User: The target is a transcriptional regulator from Methanospirillum, possibly just one domain of it: MRKDDFLEIIHATADLNSQTVSLIRIMILWALNDVSPDGVTARHLKGALQVHEGSLYSNLDALERMGYIQSQMTRFESKEIKMYTITPAGLEEWKKLSRWFQMITRCHEDGQ

The starting binder is a nanobody: QVQLQESGGGLVQAGGSLRLSCTYSGQIGSWYTMGWFRQAPGKERETVATIFLVDGDTQYADAVKGRFTISRDNAKDTVYLEMNSLKPEDTAVYYCASHRGYRPGTGYSNWGQGTQVTVSS

The two are predicted to dock like this:
């Protein structure tokens, strides 16, 4: 690894919010980025991501407290439905995380 | 680009049944909601039924609950509206629509041209 590549990766790592770096939080951000600008419900995320319900709700709450996702109540007939969307701050953090993954995996390329 | 084509409309007697079909082409993935909407003369367009493609989650307007069923056939890229116990009040142009994301209400981004359903007394 070249010295400037090493420093670039260290700088990019410091720029991440480390509290987003968990499997379930990464998957939530990935899914909500994929459906953006619209949203989905927690039940849809649970089914699509195949994750445990309790872990999902606690991590949704955490990401919402960080300002990376938001929830809104929407009404259809007599039903209230809680929707989750990714925020502009969440989209920006996802871009940082995605680039960081590219940098880390690029360093494994062989100079062959 | 998504294209939607409705079929199956027509004239039916009150108490009768009808099945609408909506064939879609283009890029429709798991995160899409498909919906049936209707507009009677002089009235605003209203939601009839929706289905979220990722898990088959359905929503129905109160006026049609228990009488209408929305379903899908992924192999045929088709969404259906089975309409039973039809009433003259169900007379309208029925539209198929799609939207990326979960959308239980209105404001869909892609629309078909509509198919007329007329229920005679």
């Amino acid at each position: 690894m070249r010295k400037d590549d090493f420093l670039e990766i260290i700088h990019a790592t410091a720029d991440l919010n480390s509290q987003t770096v968990s499997l379930i939080r990464i998957m939530i951000l990935w899914a909500l980025n994929d459906v953006s600008p619209d949203g989905v419900t927690a039940r849809h995320l649970k089914g699509a991501l195949q994750v445990h319900e309790g872990s999902l709700y606690s991590n949704l709450d955490a990401l919402e407290r960080m300002g990376y996702i938001q929830s809104q109540m929407t009404r259809f007939e007599s039903k209230e439905i809680k929707m989750y969307t990714i925020t502009p701050a969440g989209l920006e953090e996802w871009k940082k995380l995605s680039r960081w993954f590219q940098m880390i995996t690029r360093c494994h390329e062989d100079g062959q | 680009q998504v294209q939607l084509q409705e079929s199956g409309g027509g004239l039916v007697q009150a108490g009768g049944s009808l099945r609408l079909s909506c064939t879609y082409s283009g890029q429709i993935g798991s995160w899409y909601t498909m919906g049936w909407f209707r507009q009677a003369p002089g009235k605003e367009r209203e939601t009839v039924a929706t289905i979220f493609l990722v898990d088959g989650d359905t929503q129905y307007a109160d006026a049609v609950k228990g009488r209408f069923t929305i379903s899908r056939d992924n192999a045929k890229d088709t969404v259906y509206l089975e309409m039973n116990s039809l009433k003259p009040e169900d007379t309208a142009v029925y539209y198929c629509a799609s939207h990326r994301g979960y959308r239980p209400g209105t404001g869909y981004s892609n629309w078909g041209q509509g198919t007329q359903v007329t229920v005679s007394s």

Where do they meet?

Expert: With each chain numbered sequentially, binder Trp31 in CDR1 rests on a helical patch formed by target Ala31, Val35 and Ala48. CDR2 faces target Arg43 and His44. CDR3 crosses the target's loop from Asp38 to Thr41 and reaches its strand residues Phe76, Ile81 and Met83. All structures and effects here come from comparing computer predictions, not from measurement.

User: What does Gly101→Tyr + Gly105→Asp do in the binder's CDR3?

Expert: It is computed to be unfavorable, so the starting design remains the baseline. Gly101 grazes target Val35, Asp38 and Gly39, and Gly105 grazes target Phe76. The mutant cannot be placed reliably. The loop may need glycine's small size or flexibility at one or both positions.

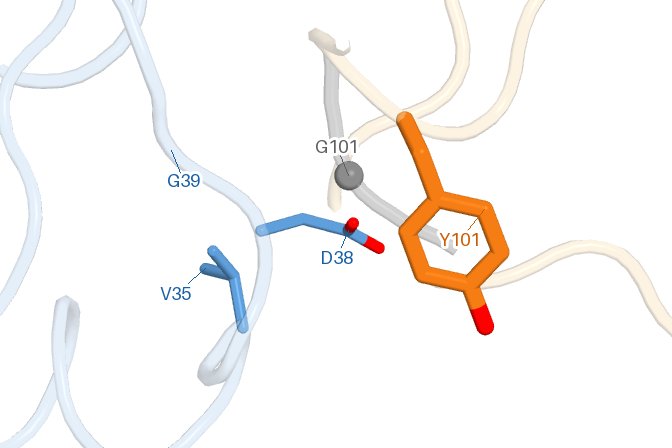
Gly101→Tyr near target Val35, Asp38 and Gly39, with the old residue gray, the new one orange and the target blue. In every panel, a dashed line is a polar contact in that particular model; some don't hold up in repeat predictions, and the text doesn't count them.

User: What about Trp31→Ser + Arg103→Tyr?

Expert: The pair is predicted to be tolerated, without a gain, and is not kept. Serine replaces tryptophan's hydrophobic packing with hydrogen bonds to the backbone of target Asn33 and Asp34, while position 103 loses its salt bridge to target Asp38. The binder docks differently, so this says little about what the original pose needs.

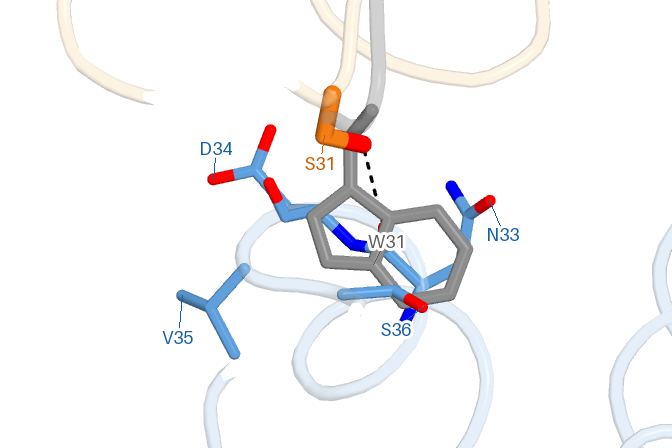
Trp31→Ser near target Asn33 and Asp34, with the old binder laid onto the new pose.

User: And Arg100→Lys?

Expert: Predicted affinity increases, making this the baseline. Lysine keeps the hydrogen bond to the backbone of target Asp34, loses the salt bridge to that residue and lies against target Val35. Its flexible hydrocarbon stem may suit this nonpolar neighbor.

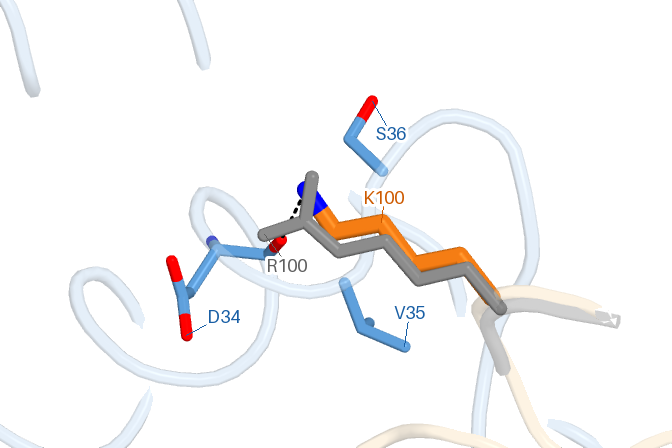
Arg100→Lys beside target Asp34, Val35 and Ser36.

User: How does Lys100→Thr + Arg103→Tyr fare?

Expert: It is predicted to be severely damaging, and no dependable pose emerges. Both positive side chains near target Asp34 and Asp38 are gone, which plausibly weakens attraction to this acidic stretch, though the two effects cannot be separated.

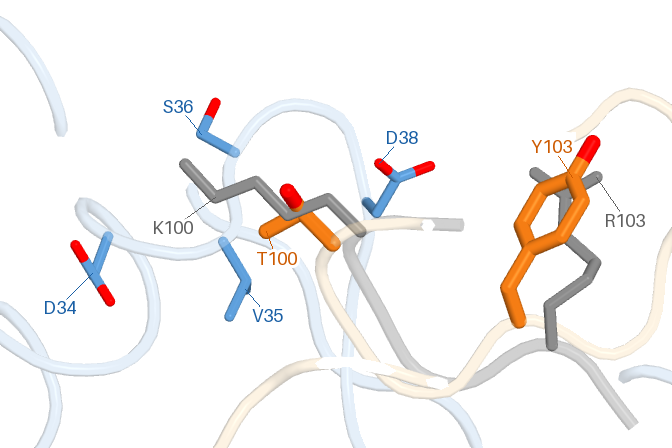
Lys100→Thr + Arg103→Tyr near target Asp34, Val35 and Asp38.

User: What happens with Asp55→Gln in CDR2?

Expert: Predicted affinity is about unchanged, and the baseline stays. The salt bridge to target Arg43 gives way to packing against target His44 and a hydrogen bond to its backbone, apparently an even trade.

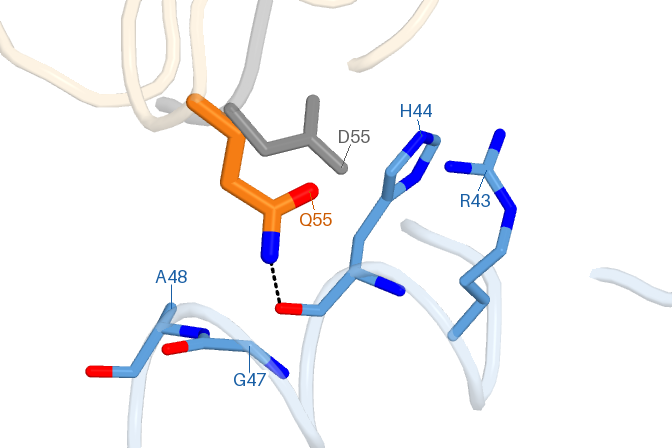
Asp55→Gln beside target Arg43 and His44.

User: And Tyr102→Phe + Arg103→Lys?

Expert: This is computed to be neutral and is not adopted. Phenylalanine retains the backbone hydrogen bond to target Gly39 and the packing against target Val40, Thr41, His44, Ile81 and Met83, suggesting that the hydroxyl is dispensable. Lysine preserves the salt bridge to target Asp38.

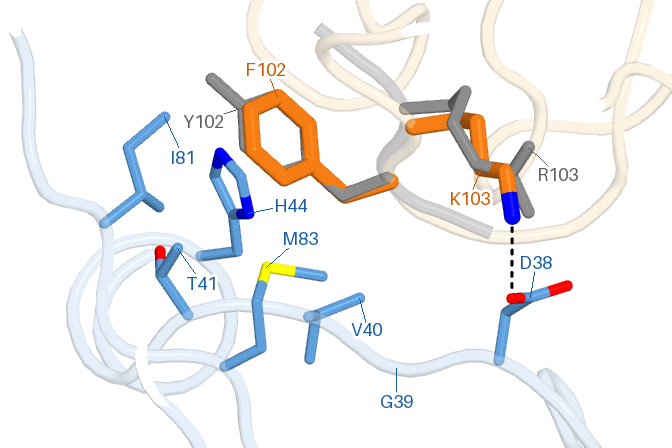
Tyr102→Phe + Arg103→Lys among target Asp38, Gly39, His44, Ile81 and Met83.

User: What does Gly101→Ile do?

Expert: The modelled interface deteriorates. Isoleucine adds packing against target Val35 and Val40, but the pose shifts and binder Trp31 loses its contacts with target Asp34 and Val35. A side chain here seems to crowd out existing interactions.

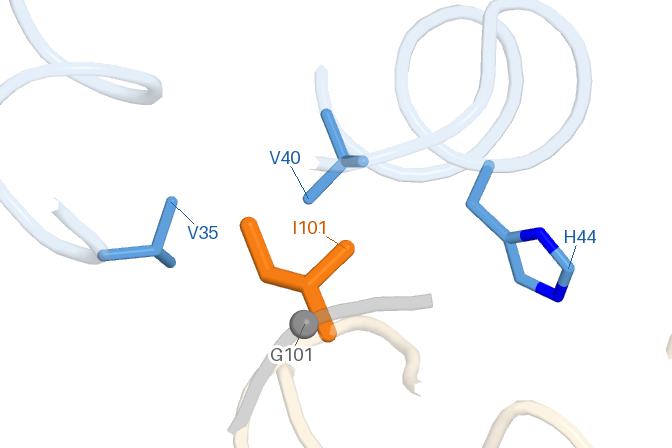
Gly101→Ile near target Val35, Val40 and His44, with the old binder laid onto the new pose.

User: How about Asp55→Tyr?

Expert: It underperforms in silico. The ring lies against target Gly47, but the salt bridge to target Arg43 is lost. Unlike glutamine, tyrosine makes no replacement hydrogen bond, which may matter in this baseline.

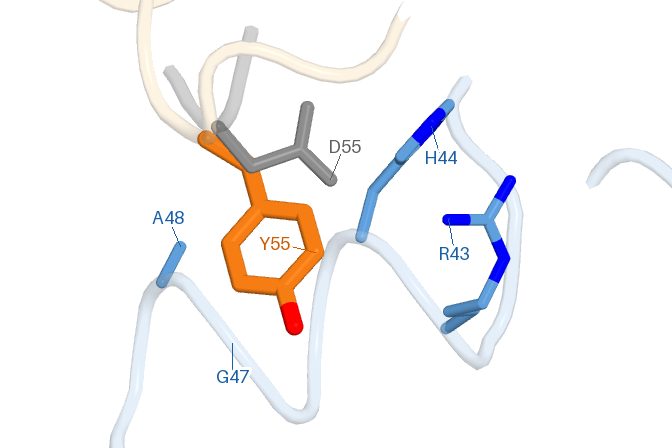
Asp55→Tyr near target Arg43 and Gly47.

User: And Asp55→Leu + Gly101→Asp?

Expert: Predicted affinity decreases sharply, and the binder's placement becomes uncertain. Leucine cannot form a salt bridge with target Arg43, and aspartate brings bulk and negative charge close to target Asp38. Either could contribute.

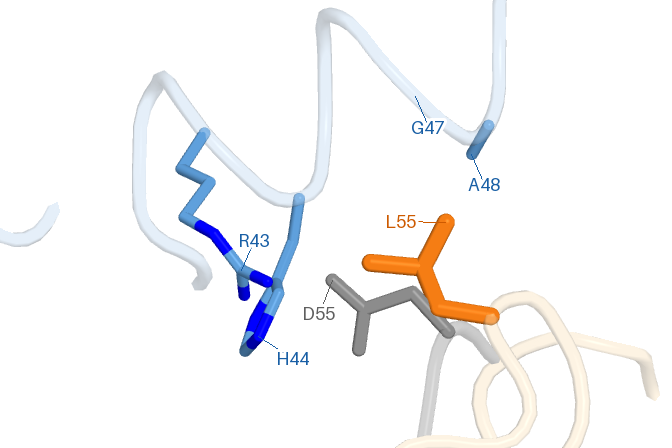
Asp55→Leu near target Arg43, His44 and Gly47.

User: What comes of Asp57→Thr + Pro104→Gln?

Expert: The pair is computed to be unfavorable. Threonine touches target Arg43 but lacks aspartate's salt bridge to it and hydrogen bond to target His44. Glutamine keeps proline's contact with target Phe76 and bonds to the backbone of target Arg75, yet both it and binder Tyr102 lose target Ile81. The new bond apparently cannot cover these losses.

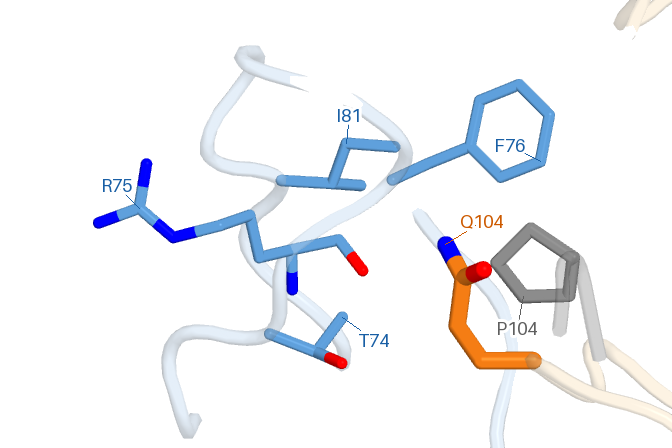
Pro104→Gln beside target Arg75, Phe76 and Ile81.

User: What about Asp55→Leu + Arg103→Tyr?

Expert: This trial underperforms in silico. Leucine settles against target His44 and Gly47, while tyrosine finds no stable partner. The salt bridges to target Arg43 and Asp38 both disappear, and binder Thr47 and Gln59 leave target Phe76, probably costing more than leucine adds.

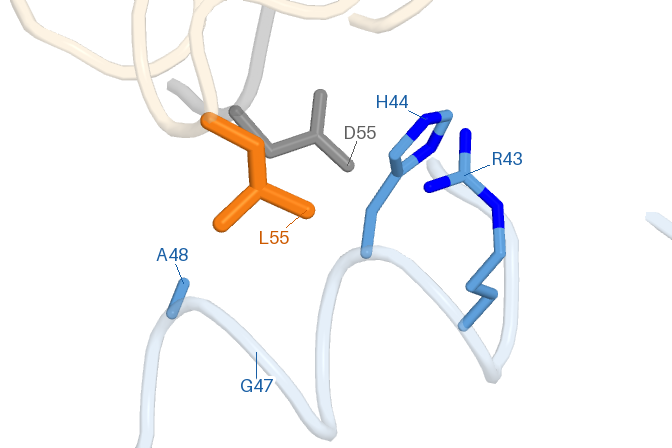
Asp55→Leu alongside target Arg43, His44, Gly47 and Ala48.

User: And Gly101→Leu + Tyr102→Asp?

Expert: It is predicted to be damaging. In a shifted pose, leucine meets target Val35, Asp38, Val40 and His44, and aspartate pairs with target Arg43. However, tyrosine's broad packing and its backbone bond to target Gly39 vanish. New contacts may not repay the loss of a well-seated ring, although replacing Gly101 could itself be responsible.

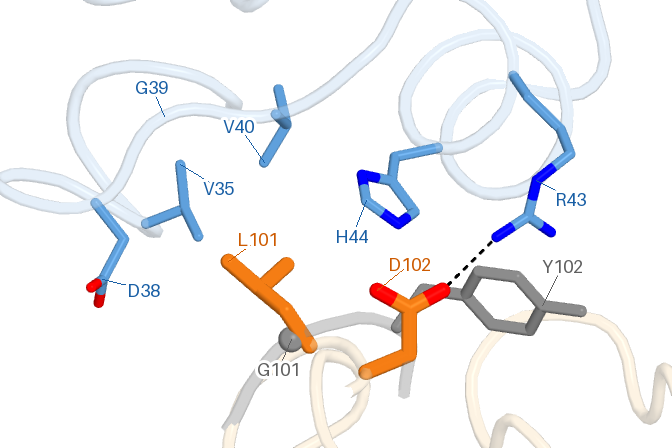
Gly101→Leu + Tyr102→Asp near target Val35, Val40 and Arg43, with the old binder laid onto the new pose.

User: How does Asp55→Gln + Pro104→Val fare?

Expert: The modelled interface improves, and both mutations enter the baseline. Valine keeps target Phe76 and trades target Ile81 for Thr74. Glutamine bonds to the backbone of target Arg43 in place of the salt bridge, and binder Trp31 leaves target Val40 for Leu45 and Leu49. Since Asp55→Gln alone is neutral, valine probably makes the difference, alone or with glutamine. Its compact nonpolar side chain may fit the strand surface well.

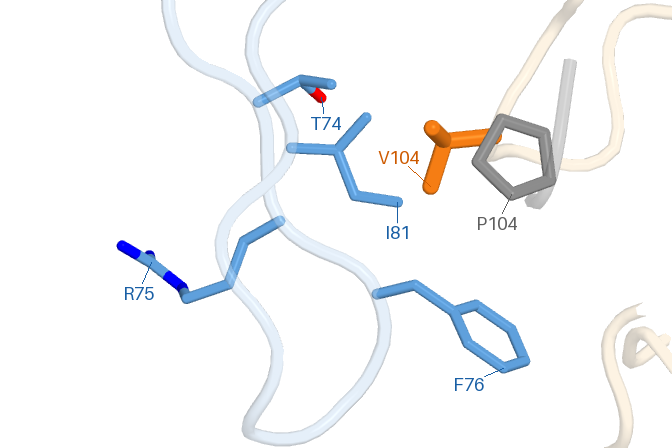
Pro104→Val beside target Thr74, Phe76 and Ile81.

User: What does Gly29→Ser + His99→Thr do?

Expert: Predicted affinity holds roughly level, so neither is kept. Position 29 has no lasting target contact before or after. Threonine gives up histidine's hydrogen bond and packing with target Asp38, which therefore look dispensable.

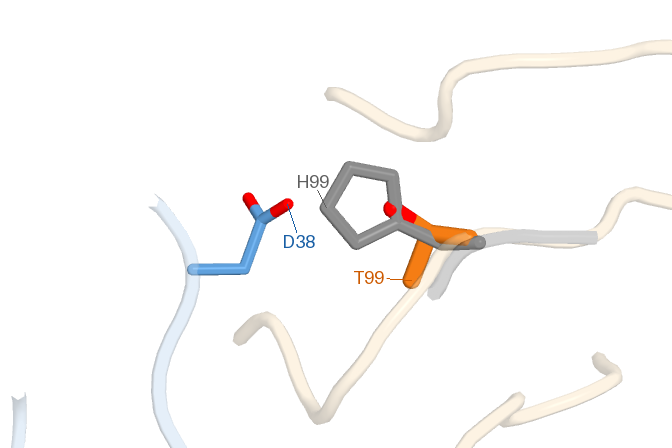
His99→Thr near target Asp38.

User: And His99→Thr + Arg103→Lys?

Expert: This pair outperforms in silico and becomes the baseline. Position 99 again lets go of target Asp38, while lysine maintains arginine's salt bridge to it. Each mutation also appears in a neutral pair, so neither earns sole credit, and the contacts do not explain the gain.

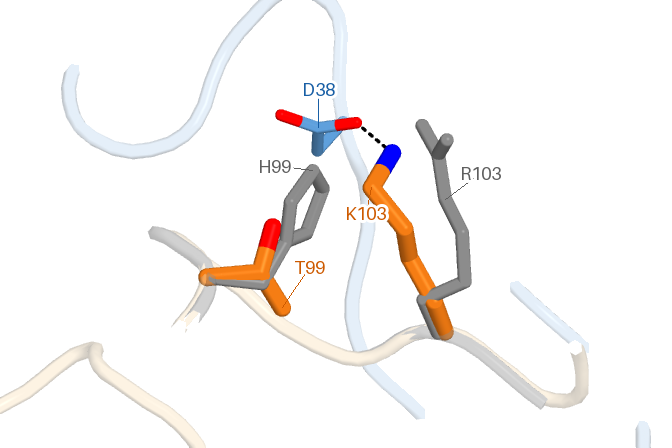
His99→Thr + Arg103→Lys near target Asp38.

User: What about the reversal Lys100→Arg?

Expert: It is predicted to be tolerated but no better, so lysine stays. Arginine keeps the contact with target Val35 and loses the bond to the backbone of target Asp34. Lysine's earlier advantage seems to depend on the surrounding sequence.

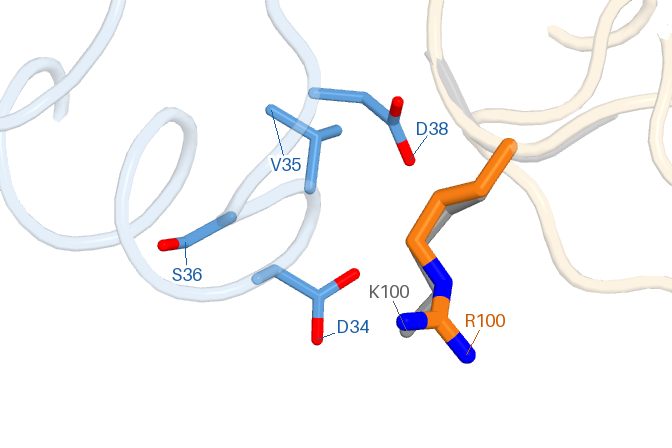
Lys100→Arg beside target Asp34 and Val35.

User: And Tyr102→His + Val104→His?

Expert: The result is computed to be strongly unfavorable, with no trustworthy pose. In the baseline, these residues cover target Thr41, His44, Thr74, Phe76, Ile81 and Met83. Polar imidazole rings may match this largely nonpolar surface poorly, though the trial isolates neither mutation.

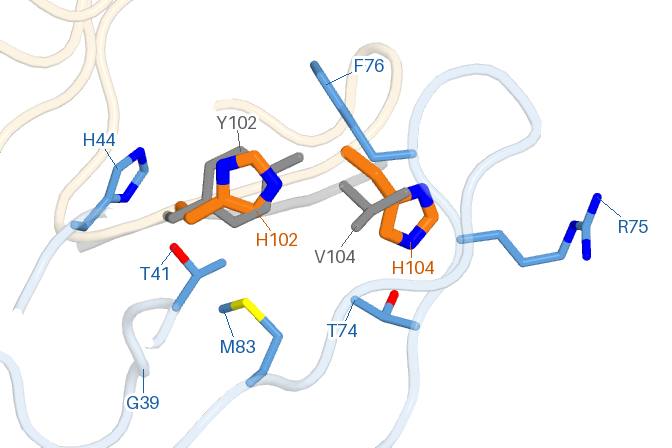
Tyr102→His + Val104→His near target Thr41, His44, Phe76 and Met83.

User: What happens with Phe52→Leu + Gln55→Tyr?

Expert: The modelled interface is about as good as before, and the baseline stands. Leucine holds target His44 but not Val40. Tyrosine trades glutamine's hydrogen bond for packing across target Gly47 and Ala48. Binder Trp31 returns to target Val40 and Asp34 at the expense of Trp30, Leu45 and Leu49, a rearrangement that may balance out.

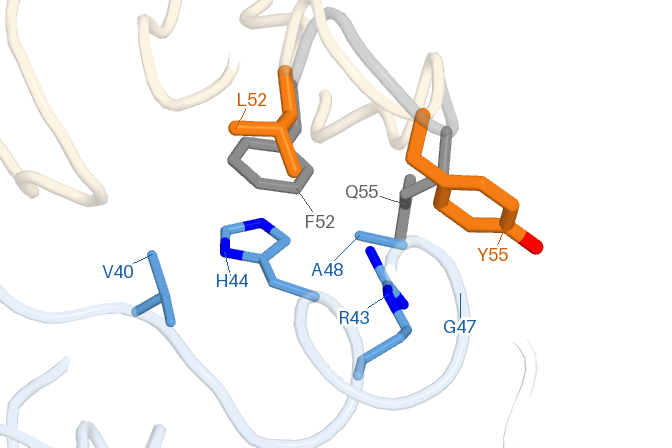
Phe52→Leu + Gln55→Tyr near target Val40, His44, Gly47 and Ala48.

User: And Phe52→Ile + Val54→Phe?

Expert: Predicted affinity decreases greatly. Isoleucine retains only target His44, phenylalanine loses valine's contact with target Ala48, and binder Asp57 and Tyr102 stop packing against target His44. Branching near the backbone at 52 or excess bulk at 54 may disturb the fit along this helix.

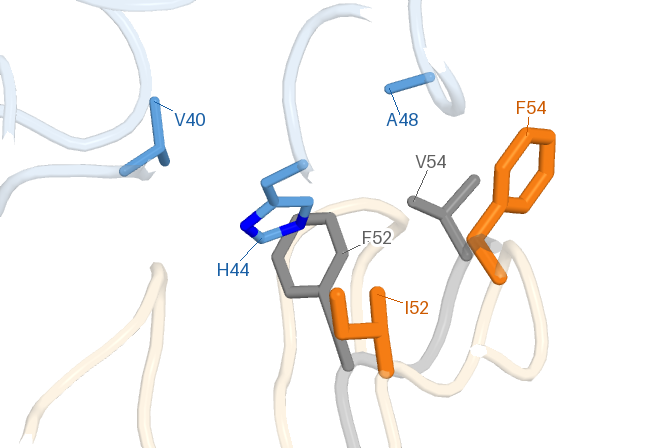
Phe52→Ile + Val54→Phe near target Val40, His44 and Ala48.

User: Which design is best overall?

Expert: The one carrying Asp55→Gln + His99→Thr + Arg100→Lys + Arg103→Lys + Pro104→Val. It far outperforms the start in silico, with moderate confidence in its predicted interface.

Its sequence is: QVQLQESGGGLVQAGGSLRLSCTYSGQIGSWYTMGWFRQAPGKERETVATIFLVQGDTQYADAVKGRFTISRDNAKDTVYLEMNSLKPEDTAVYYCASTKGYKVGTGYSNWGQGTQVTVSS

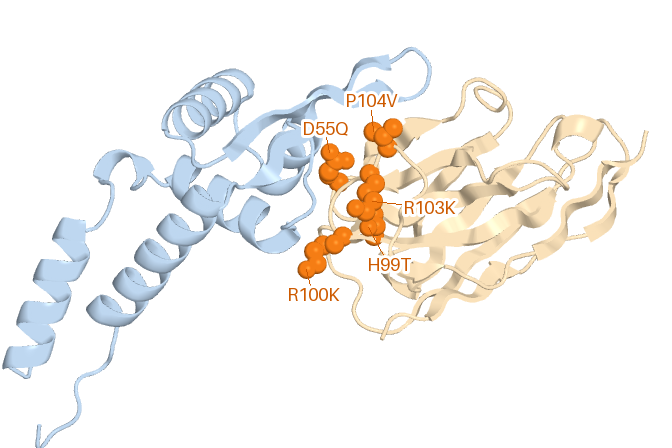
The final complex, with the target pale blue, the binder pale orange and the changed side chains as orange spheres.

User: What does this target want from a binder?

Expert: The predictions favor a hydrophobic center with polar contacts around it. On the binder, Trp31 covers the helical patch, while Phe52 and a compact Val54 meet target Val40, His44 and Ala48. Tyrosine or phenylalanine at 102 spans loop, helix and strand, and valine at 104 suits target Thr74 and Phe76. Around these, the predictions favor lysines at 100 and 103 facing target Asp34 and Asp38, aspartate at 57 pairing with target Arg43, and glutamine at 55 bonding to that residue's backbone.

They argue against replacing binder Gly101, since every design that does so underperforms. On the weaker evidence of paired mutations, they also disfavor histidine or aspartate at 102, polar residues at 104, isoleucine at 52 with a bulky residue at 54, and removing both positive charges from CDR3.